The site is awkward because it sets unlike surfaces side by side: helices edged with acidic groups, an exposed lysine, a greasy patch of leucines, and a tight loop rich in cysteine and glycine. A binder has to match charge in some places and exclude water in others. The target was bacterioferritin-associated ferredoxin, a small iron-sulfur protein linked to the release of stored bacterial iron, and the binder was an antibody Fv. All structures and outcomes here were computed from predicted models of the binding interface; none was measured.

Target sequence: MYVCLCQGVTDGQIRDAIYEGCCSYKDVRQTLGVASQCGKCACLAKQVVRETLTELQATQAALPYPVEFTAA

Starting design, heavy and light chains: VH: QVQLQQSGPEVVKPGASVKMSCKASGYNLLYHFMHWVRQKPGQGLDWIGYISFSTGTADYDEKFKGKATLTSDTSTSTAYMELSSLRSEDTAVYYCARLVFYPPNPDSGDYWGQGTLVTVSS VL: DIVMTQSPDSLAVSLGERVTMNCKSSQSVYGSDIQINLLAWYQQKPGQSPKLLIYWASNRASGVPDRFSGSGSGTDFTLTISSVQAEDVAVYYCQQHIDDNTFGGGTKLEIK

This is the structural model for those sequences.
């Protein structure tokens, strides 16, 4: 699903950027170019970032040792 | 495997500029930043800034704005840092690094270049 | 501008001792929308480049022994080594990632 039509950015691309090391909306904007001029694009992109990081944090908390993260 | 190969040491005079390089290999550059970090002799780490290979967008620590300029060339997998108006207190080792602040698996951790020594002497 | 202040500047301990070092930020590094403390700890051994030790304030990076632990929230963070080993001689840096990526000044650990 496209999150930013102006830049052609999908929710999958945002998730991939986070899996590869982005840890904030700022990082995602800087690496993917998510448009900052549209409030709806920014809000949806921030939500995808928030949800993805929350899922990763929950995965890390469930393991007793440093883990391998395998992105789907 | 991830490798970051930095350009060789530089000896320059005060007032000069220097441009150093960091060639990256072994990973998908388009989702990562290249970070640059200064370490003066016997001192701590100073984050300079980062650049995105995918957008060419850079961000800088305030004290390096106007001093450092970050660029990249995705076709050669190389990031560059230019330092301008060098003074003797700019003598330091300059690292490039792929920093991840959550390494979800062993293969996705931080990787640091070997450092480029810049010596500014009259 | 977030200033990261570490204490002490240096410390010397005997092998097997418990070590605690502190990192304080001038502003919260807690991302309330994501519920994550964007705070990392790095280890730099003599003559080596830095190595990520702890991410998100309390998670050990891959290959980091369980004697290392991170704790804290918001503005106050602690790195603890439960039983210091000879290979732990290093300078330890905290780094925030909520706004820019500034490092603390470091805490040097030595064996006496």
């Amino acid at each position: 699903m496209y999150v930013c039509l102006c830049q052609g950015v999908t929710d999958g691309q945002i998730r991939d950027a986070i899996y590869e090391g982005c840890c904030s909306y700022k990082d995602v904007r800087q690496t993917l170019g998510v448009a900052s001029q549209c409030g709806k694009c920014a809000c949806l992109a921030k939500q995808v970032v928030r949800e993805t990081l929350t899922e990763l944090q929950a995965t890390q908390a469930a393991l007793p040792y440093p883990v391998e993260f395998t992105a789907a | 495997q991830v490798q970051l190969q930095q350009s060789g040491p530089e000896v320059v005079k005060p007032g000069a500029s220097v441009k150093m390089s960091c060639k990256a290999s072994g990973y998908n550059l388009l989702y990562h930043f290249m970070h640059w970090v200064r370490q003066k002799p016997g001192q701590g780490l100073d984050w300079i800034g980062y650049i995105s290979f995918s957008t060419g967008t850079a961000d800088y620590d305030e004290k390096f704005k106007g001093k450092a300029t970050l660029t990249s060339d995705t076709s050669t997998s190389t990031a560059y840092m230019e330092l301008s108006s060098l003074r003797s207190e700019d003598t330091a080792v300059y690292y490039c690094a792929r920093l991840v602040f959550y390494p979800p698996n062993p293969d996705s951790g931080d990787y640091w270049g070997q450092g480029t020594l810049v010596t500014v002497s009259s | 501008d977030i200033v990261m202040t570490q204490s002490p500047d240096s410390l010397a301990v005997s092998l097997g001792e418990r070590v605690t070092m502190n990192c304080k930020s001038s502003q919260s590094v807690y991302g309330s929308d994501i519920q994550i403390n964007l705070l990392a700890w790095y280890q730099q051994k003599p003559g080596q480049s830095p190595k990520l030790l702890i991410y998100w304030a309390s998670n050990r990076a891959s290959g980091v022994p369980d004697r290392f632990s991170g704790s804290g929230s918001g503005t106050d963070f602690t790195l603890t080594i439960s039983s210091v080993q000879a290979e732990d001689v290093a300078v330890y840096y905290c780094q925030q990632h909520i706004d820019d990526n500034t490092f603390g000044g470091g805490t040097k650990l030595e064996i006496k």

Residues are numbered sequentially along each chain shown, not by an antibody scheme. In the starting model, the heavy chain covered target residues Asp16 to Leu32, the light chain lay mainly against Arg50, Leu53 and Gln57, and heavy Asp59 formed a salt bridge with target Lys26.

The first trial put arginine in place of heavy Ser54, whose side chain hydrogen-bonded to target Thr31, both side chain and backbone. The variant ranked worse, and the starting design remained the current lead. Its pose was too uncertain to read new contacts; arginine's greater size and charge may not have suited the small serine's place.

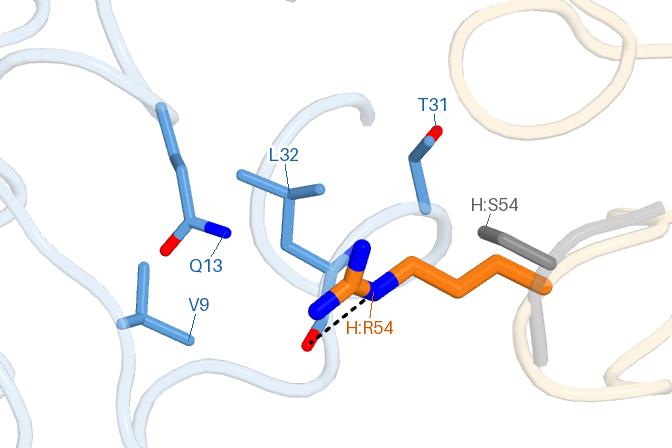
Arginine (orange) in place of heavy Ser54 (gray), with target Val9, Gln13, Thr31 and Leu32 in blue. These views use one predicted model apiece and draw its polar contacts as dashes; the discussion ignores those that don't recur across predictions.

The second trial combined the same Ser54 substitution with threonine in place of heavy Val100, which lightly touched target Glu20 and Gly21, and proline in place of heavy Phe101, which lay against target Cys23. The modelled interaction got weaker, and the lead stood. No reliable pose emerged, so the contacts could not explain the loss or divide it among the three.

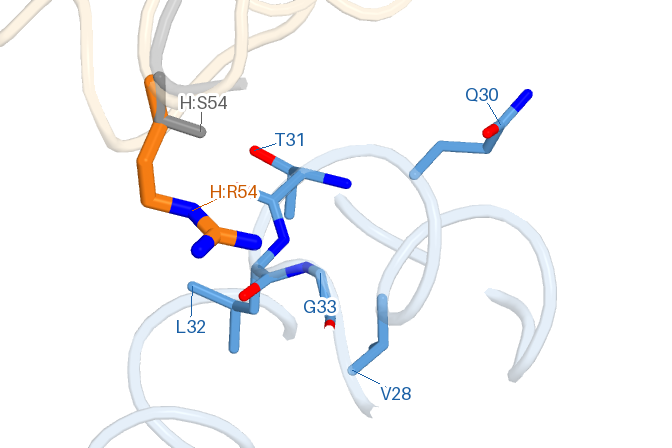
Arginine in place of heavy Ser54, laid onto the earlier design's pose near target Gln30, Thr31 and Leu32.

The next trial made three heavy-chain substitutions: leucine for Phe33, which covered target Asp27, Gln30 and Thr31; methionine for Tyr102, which met Gly21 and Leu56 and hydrogen-bonded to the backbone of Ile18; and asparagine for Asp107, which had no lasting contact. This variant was predicted to bind more tightly and became the current lead. Met102 now lay against Cys23, Leu53 and Leu56, a nonpolar match that may have helped. The pose shifted, and the side chain of Ser52 took up a hydrogen bond to the Thr31 backbone as Ser54 lost its own.

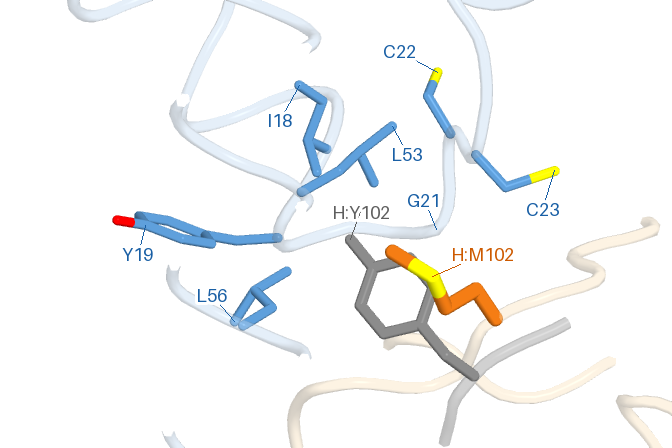
Methionine in place of heavy Tyr102, near target Ile18, Cys23, Leu53 and Leu56.

Phenylalanine then replaced heavy Tyr31, which spanned target Gln13, Asp16, Ala17, Glu20 and Leu32. In the same trial, phenylalanine replaced light Leu38, in contact with Cys23, and proline replaced light Asp99, salt-bridged to Lys26. The variant was expected to be a weaker binder and was not kept. Its pose was unclear, though losing a negative charge beside Lys26 is a plausible part of the cost.

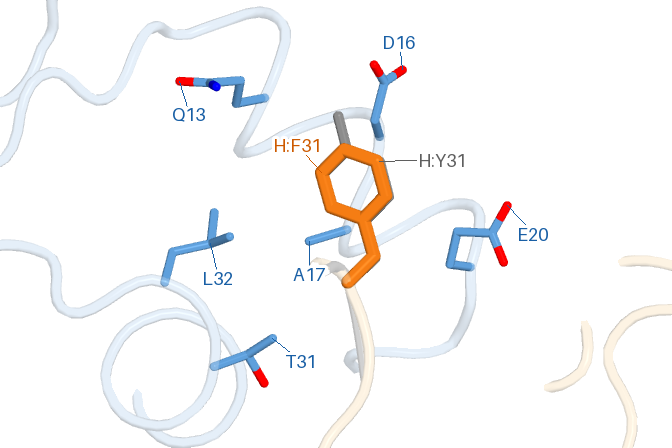
Phenylalanine in place of heavy Tyr31, near target Gln13, Asp16, Ala17 and Glu20.

Proline in place of heavy Phe101 was tried alone, the phenylalanine now only grazing target Gly21 and Cys23. The modelled interaction was essentially unchanged, and the lead kept its phenylalanine. Pro101 sat against Cys23, and Met102 gained a backbone hydrogen bond with Gly21, but light Ile34 and Ile36 lost contacts with Leu53 and Gln57. Those gains and losses may have offset one another.

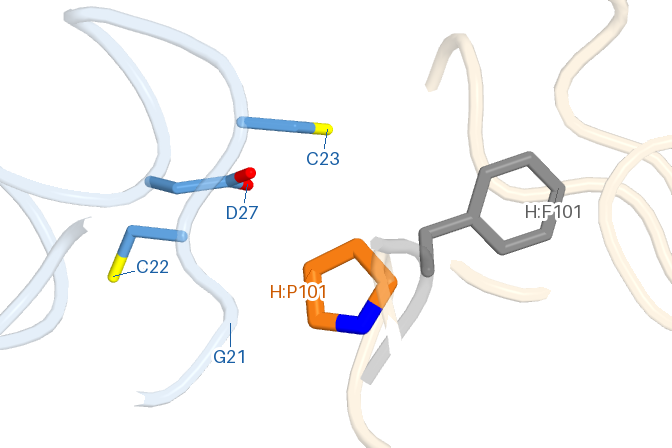
Proline in place of heavy Phe101, near target Gly21, Cys22, Cys23 and Asp27.

Another heavy-chain trio followed: lysine for Tyr31, still spread across Gln13 to Leu32; threonine for Val100, near Glu20 and Gly21; and phenylalanine for Met102, set against Cys23, Leu53 and Leu56. It ranked worse, leaving the lead in place. With no dependable pose, neither the new contacts nor the share of each substitution could be known.

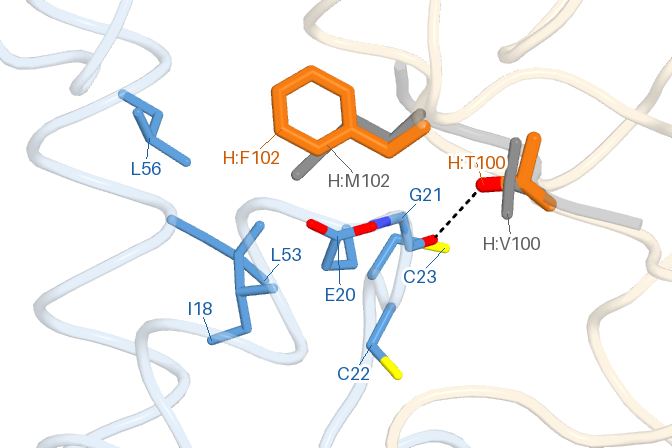
Phenylalanine in place of heavy Met102 and threonine in place of Val100, near target Glu20, Gly21, Cys23 and Leu53.

Next came arginine for heavy Tyr50, which lay on target Gln30; isoleucine for Pro104, resting on Tyr19 and Leu56; and aspartate for Asn105, whose side chain hydrogen-bonded to the Tyr19 backbone. This combination was predicted to bind more weakly and was dropped. Arg50 hydrogen-bonded to Gln30 but stood close to Lys26, where like charges probably repelled. Ile104 kept only Leu56, and Asp105 lost its partner.

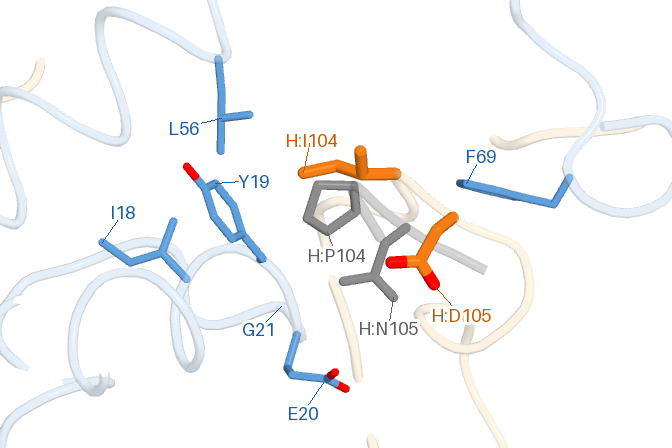
Isoleucine in place of heavy Pro104 and aspartate in place of Asn105, near target Ile18, Tyr19, Glu20 and Leu56.

The heavy chain then received valine for Phe101, a slight neighbor of Gly21 and Cys23; methionine for Pro106, which rested on target Phe69; and glycine for Asn107, lightly placed by Glu20 and Phe69. The modelled interaction weakened, so the lead was unchanged. Val101 made only slight contact with Cys23, while positions 106 and 107 lost the target altogether; less contact around Phe69 is one likely reason.

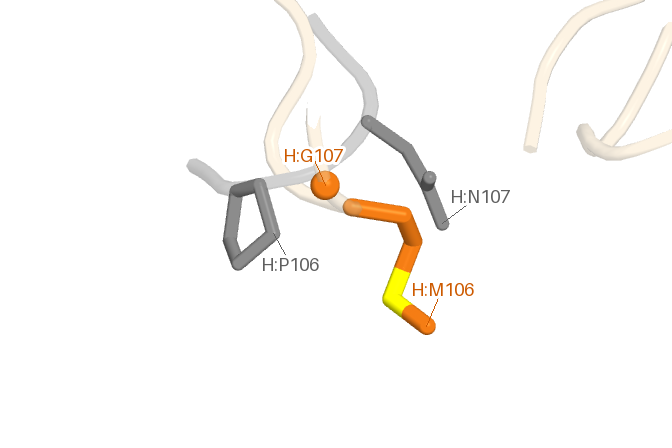
Methionine in place of heavy Pro106 and glycine in place of Asn107, with no target residue close enough to be drawn.

Leucine next replaced heavy Tyr31, with its broad contact from Gln13 to Leu32, while arginine replaced heavy Ser54, by then only grazing Thr31 and Leu32. The pair ranked better and became the current lead. Leu31 kept Asp16, Ala17 and Glu20. The side chain of Arg54 hydrogen-bonded to the backbones of Gln7, Gly8 and Leu32, plausibly because it is long and polar enough to reach them. The trial did not separate the two effects.

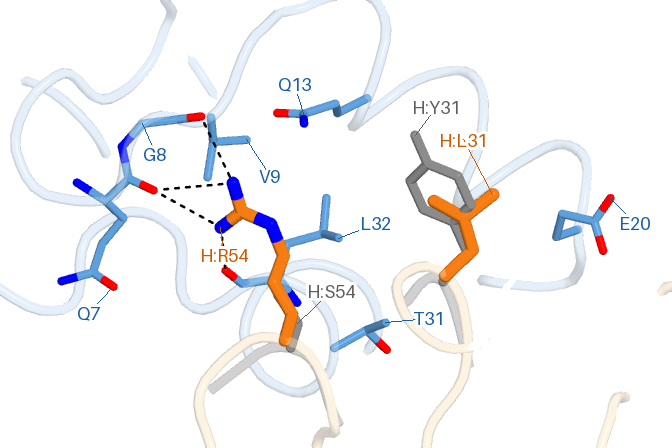
Leucine in place of heavy Tyr31 and arginine in place of Ser54, near target Gln7, Gly8, Glu20 and Leu32.

Tyrosine was then substituted for heavy Leu33, which covered target Gln30 and Thr31, along with asparagine for light Asp100, salt-bridged to Lys26. This variant was expected to be a far weaker binder, and the lead held. Its pose could not be trusted, but asparagine cannot supply the charge that Lys26 had been paired with.

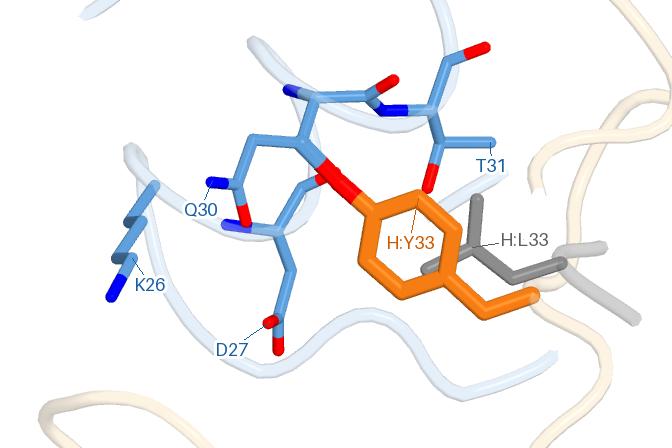
Tyrosine in place of heavy Leu33, near target Lys26, Asp27, Gln30 and Thr31.

One trial brought histidine for heavy Ser52, whose side chain hydrogen-bonded to the Thr31 backbone; leucine for heavy Phe101, slightly touching Gly21 and Cys23; and glutamate for light Ser62, away from the target. It ranked far worse and was set aside. The pose was again unreliable; histidine's bulk in serine's place may have contributed.

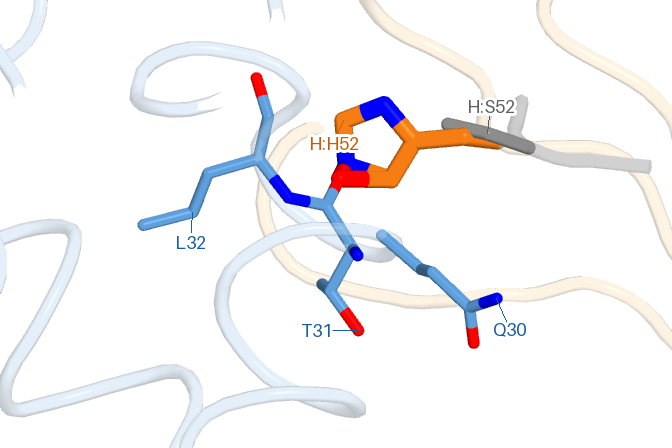
Histidine in place of heavy Ser52, near target Gln30, Thr31 and Leu32.

Arginine in place of heavy Pro104, which lay against target Tyr19, was a lone substitution. It was predicted to bind more tightly and became the current lead. The side chain of Arg104 hydrogen-bonded to the Ile18 backbone and covered both Tyr19 and Leu56, though Met102 gave up Leu56. Added polar reach probably explains the gain.

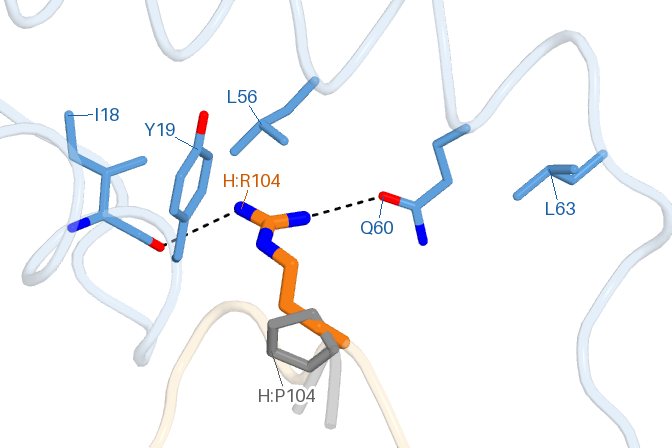
Arginine in place of heavy Pro104, near target Ile18, Tyr19, Leu56 and Gln60.

The following trial put serine for heavy Arg54, bonded to the Gln7, Gly8 and Leu32 backbones; proline for heavy Arg104, with its Ile18, Tyr19 and Leu56 contacts; and serine for light Asp100, paired with Lys26. The modelled interaction became far weaker, so all three were discarded. The replacements only grazed the target, consistent with the loss of three charged side chains that had been bonding to it.

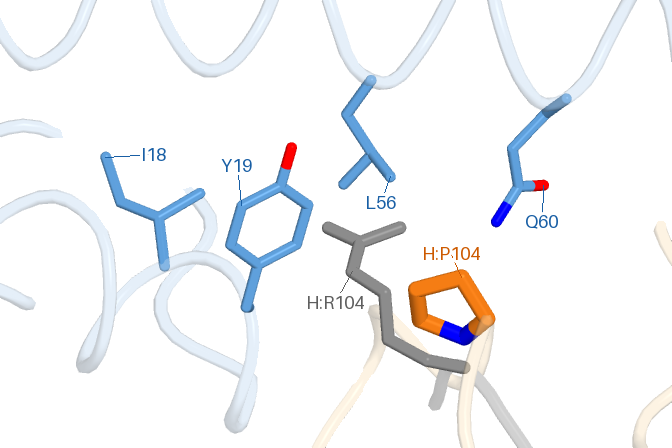
Proline in place of heavy Arg104, near target Ile18, Tyr19, Leu56 and Gln60.

Three more heavy-chain substitutions were arginine for Leu31, lying on Asp16, Ala17 and Glu20; serine for Met102, set against Gly21, Cys23 and Leu53; and tyrosine for Arg104, bonded to the Ile18 backbone. Together they ranked worse than the lead, which stayed. Arg31 formed salt bridges with Asp16 and Glu20, and Tyr104 kept Tyr19 and Leu56. Ser102, however, was too small and polar to replace methionine's nonpolar contacts, a probable part of the loss.

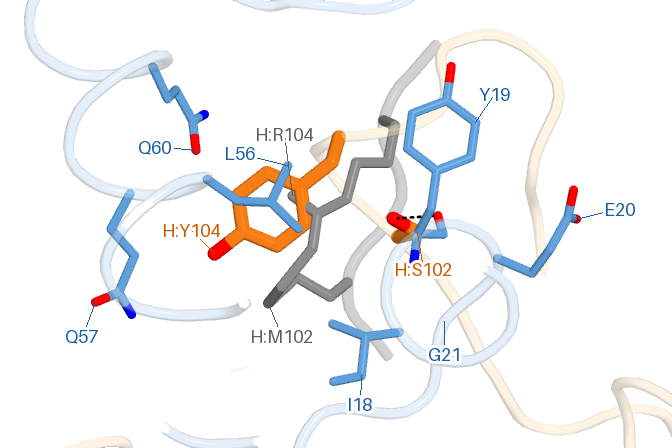
Tyrosine in place of heavy Arg104 and serine in place of Met102, near target Ile18, Tyr19, Gly21 and Leu56.

Tyrosine then replaced heavy Leu31, on Asp16, Ala17 and Glu20; proline replaced heavy Phe101, beside Gly21 and Cys23; and methionine replaced light Ile36, at the fringe of Gln57. This variant was expected to be a stronger binder and became the current lead. Tyr31 added Gln13 and Leu32, plausibly through its larger aromatic surface, and Pro101 settled on Cys23. Met36 changed little. The shifted pose lost the salt bridge from light Asp100 to Lys26, but the side chain of light Asp33 gained a hydrogen bond to the Tyr25 backbone.

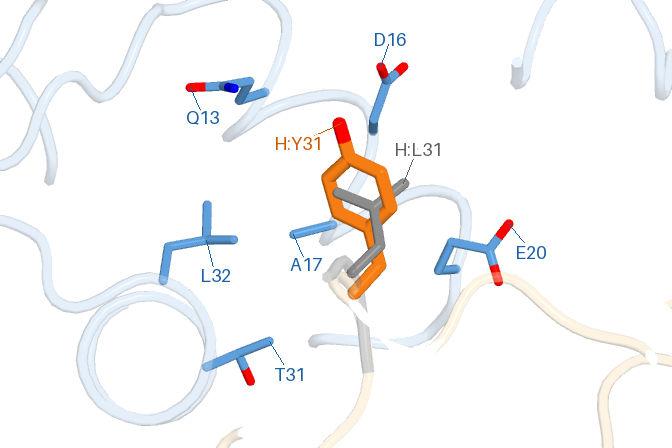
Tyrosine in place of heavy Leu31, near target Gln13, Asp16, Glu20 and Leu32.

Serine replaced heavy Leu33, which covered Gln30 and Thr31, together with arginine for heavy Asn105, which had no settled partner. The pair was predicted to bind more weakly and was not adopted. Ser33 hydrogen-bonded to Thr31, and Arg105 formed a salt bridge with Glu20 and touched Pro66. Losing leucine's nonpolar surface may have outweighed those additions.

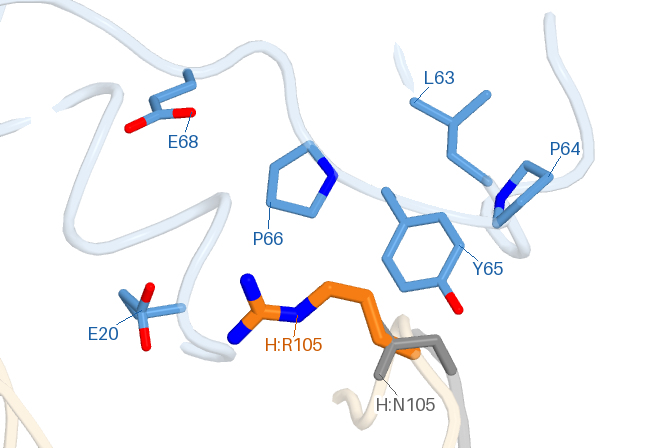
Arginine in place of heavy Asn105, near target Glu20, Pro64, Pro66 and Glu68.

The best design overall was therefore the one with Tyr31 restored, Pro101 and light Met36. It ranked far better than the starting design, from which it also differed by heavy Leu33, Arg54, Met102, Arg104 and Asn107.

Final design, heavy and light chains: VH: QVQLQQSGPEVVKPGASVKMSCKASGYNLLYHLMHWVRQKPGQGLDWIGYISFRTGTADYDEKFKGKATLTSDTSTSTAYMELSSLRSEDTAVYYCARLVPMPRNPNSGDYWGQGTLVTVSS VL: DIVMTQSPDSLAVSLGERVTMNCKSSQSVYGSDIQMNLLAWYQQKPGQSPKLLIYWASNRASGVPDRFSGSGSGTDFTLTISSVQAEDVAVYYCQQHIDDNTFGGGTKLEIK

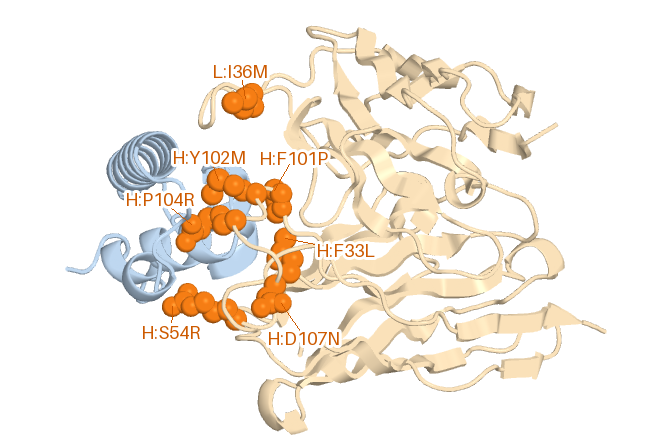
The whole final complex, target pale blue and binder pale orange, with side chains that differ from the start as orange spheres.

For this target, the predictions favored a heavy chain that carried most of the interface. Position 104 gave the clearest lesson: arginine alone improved on proline by reaching the backbone beside Tyr19. Position 54 also favored arginine, but only in the later designs and alongside another change; in the starting design it failed. Position 102 called for a flexible nonpolar side chain facing Cys23, Leu53 and Leu56, since sets containing phenylalanine or serine there lost ground. At position 31, tyrosine and leucine both appeared in improved designs, whereas phenylalanine, lysine and arginine appeared only in weaker ones, always with other changes. Leucine at 33 and small serine at 52 were likewise the safer choices, though never tested alone. Proline at 101 was neutral by itself. Near Lys26, the predictions favored acidic light-chain residues at 99 and 100 and advised against added positive charge, such as arginine at heavy 50. A new salt bridge was no guarantee: those to Asp16 or Glu20 came in variants that also lost nonpolar contact, and both ranked worse.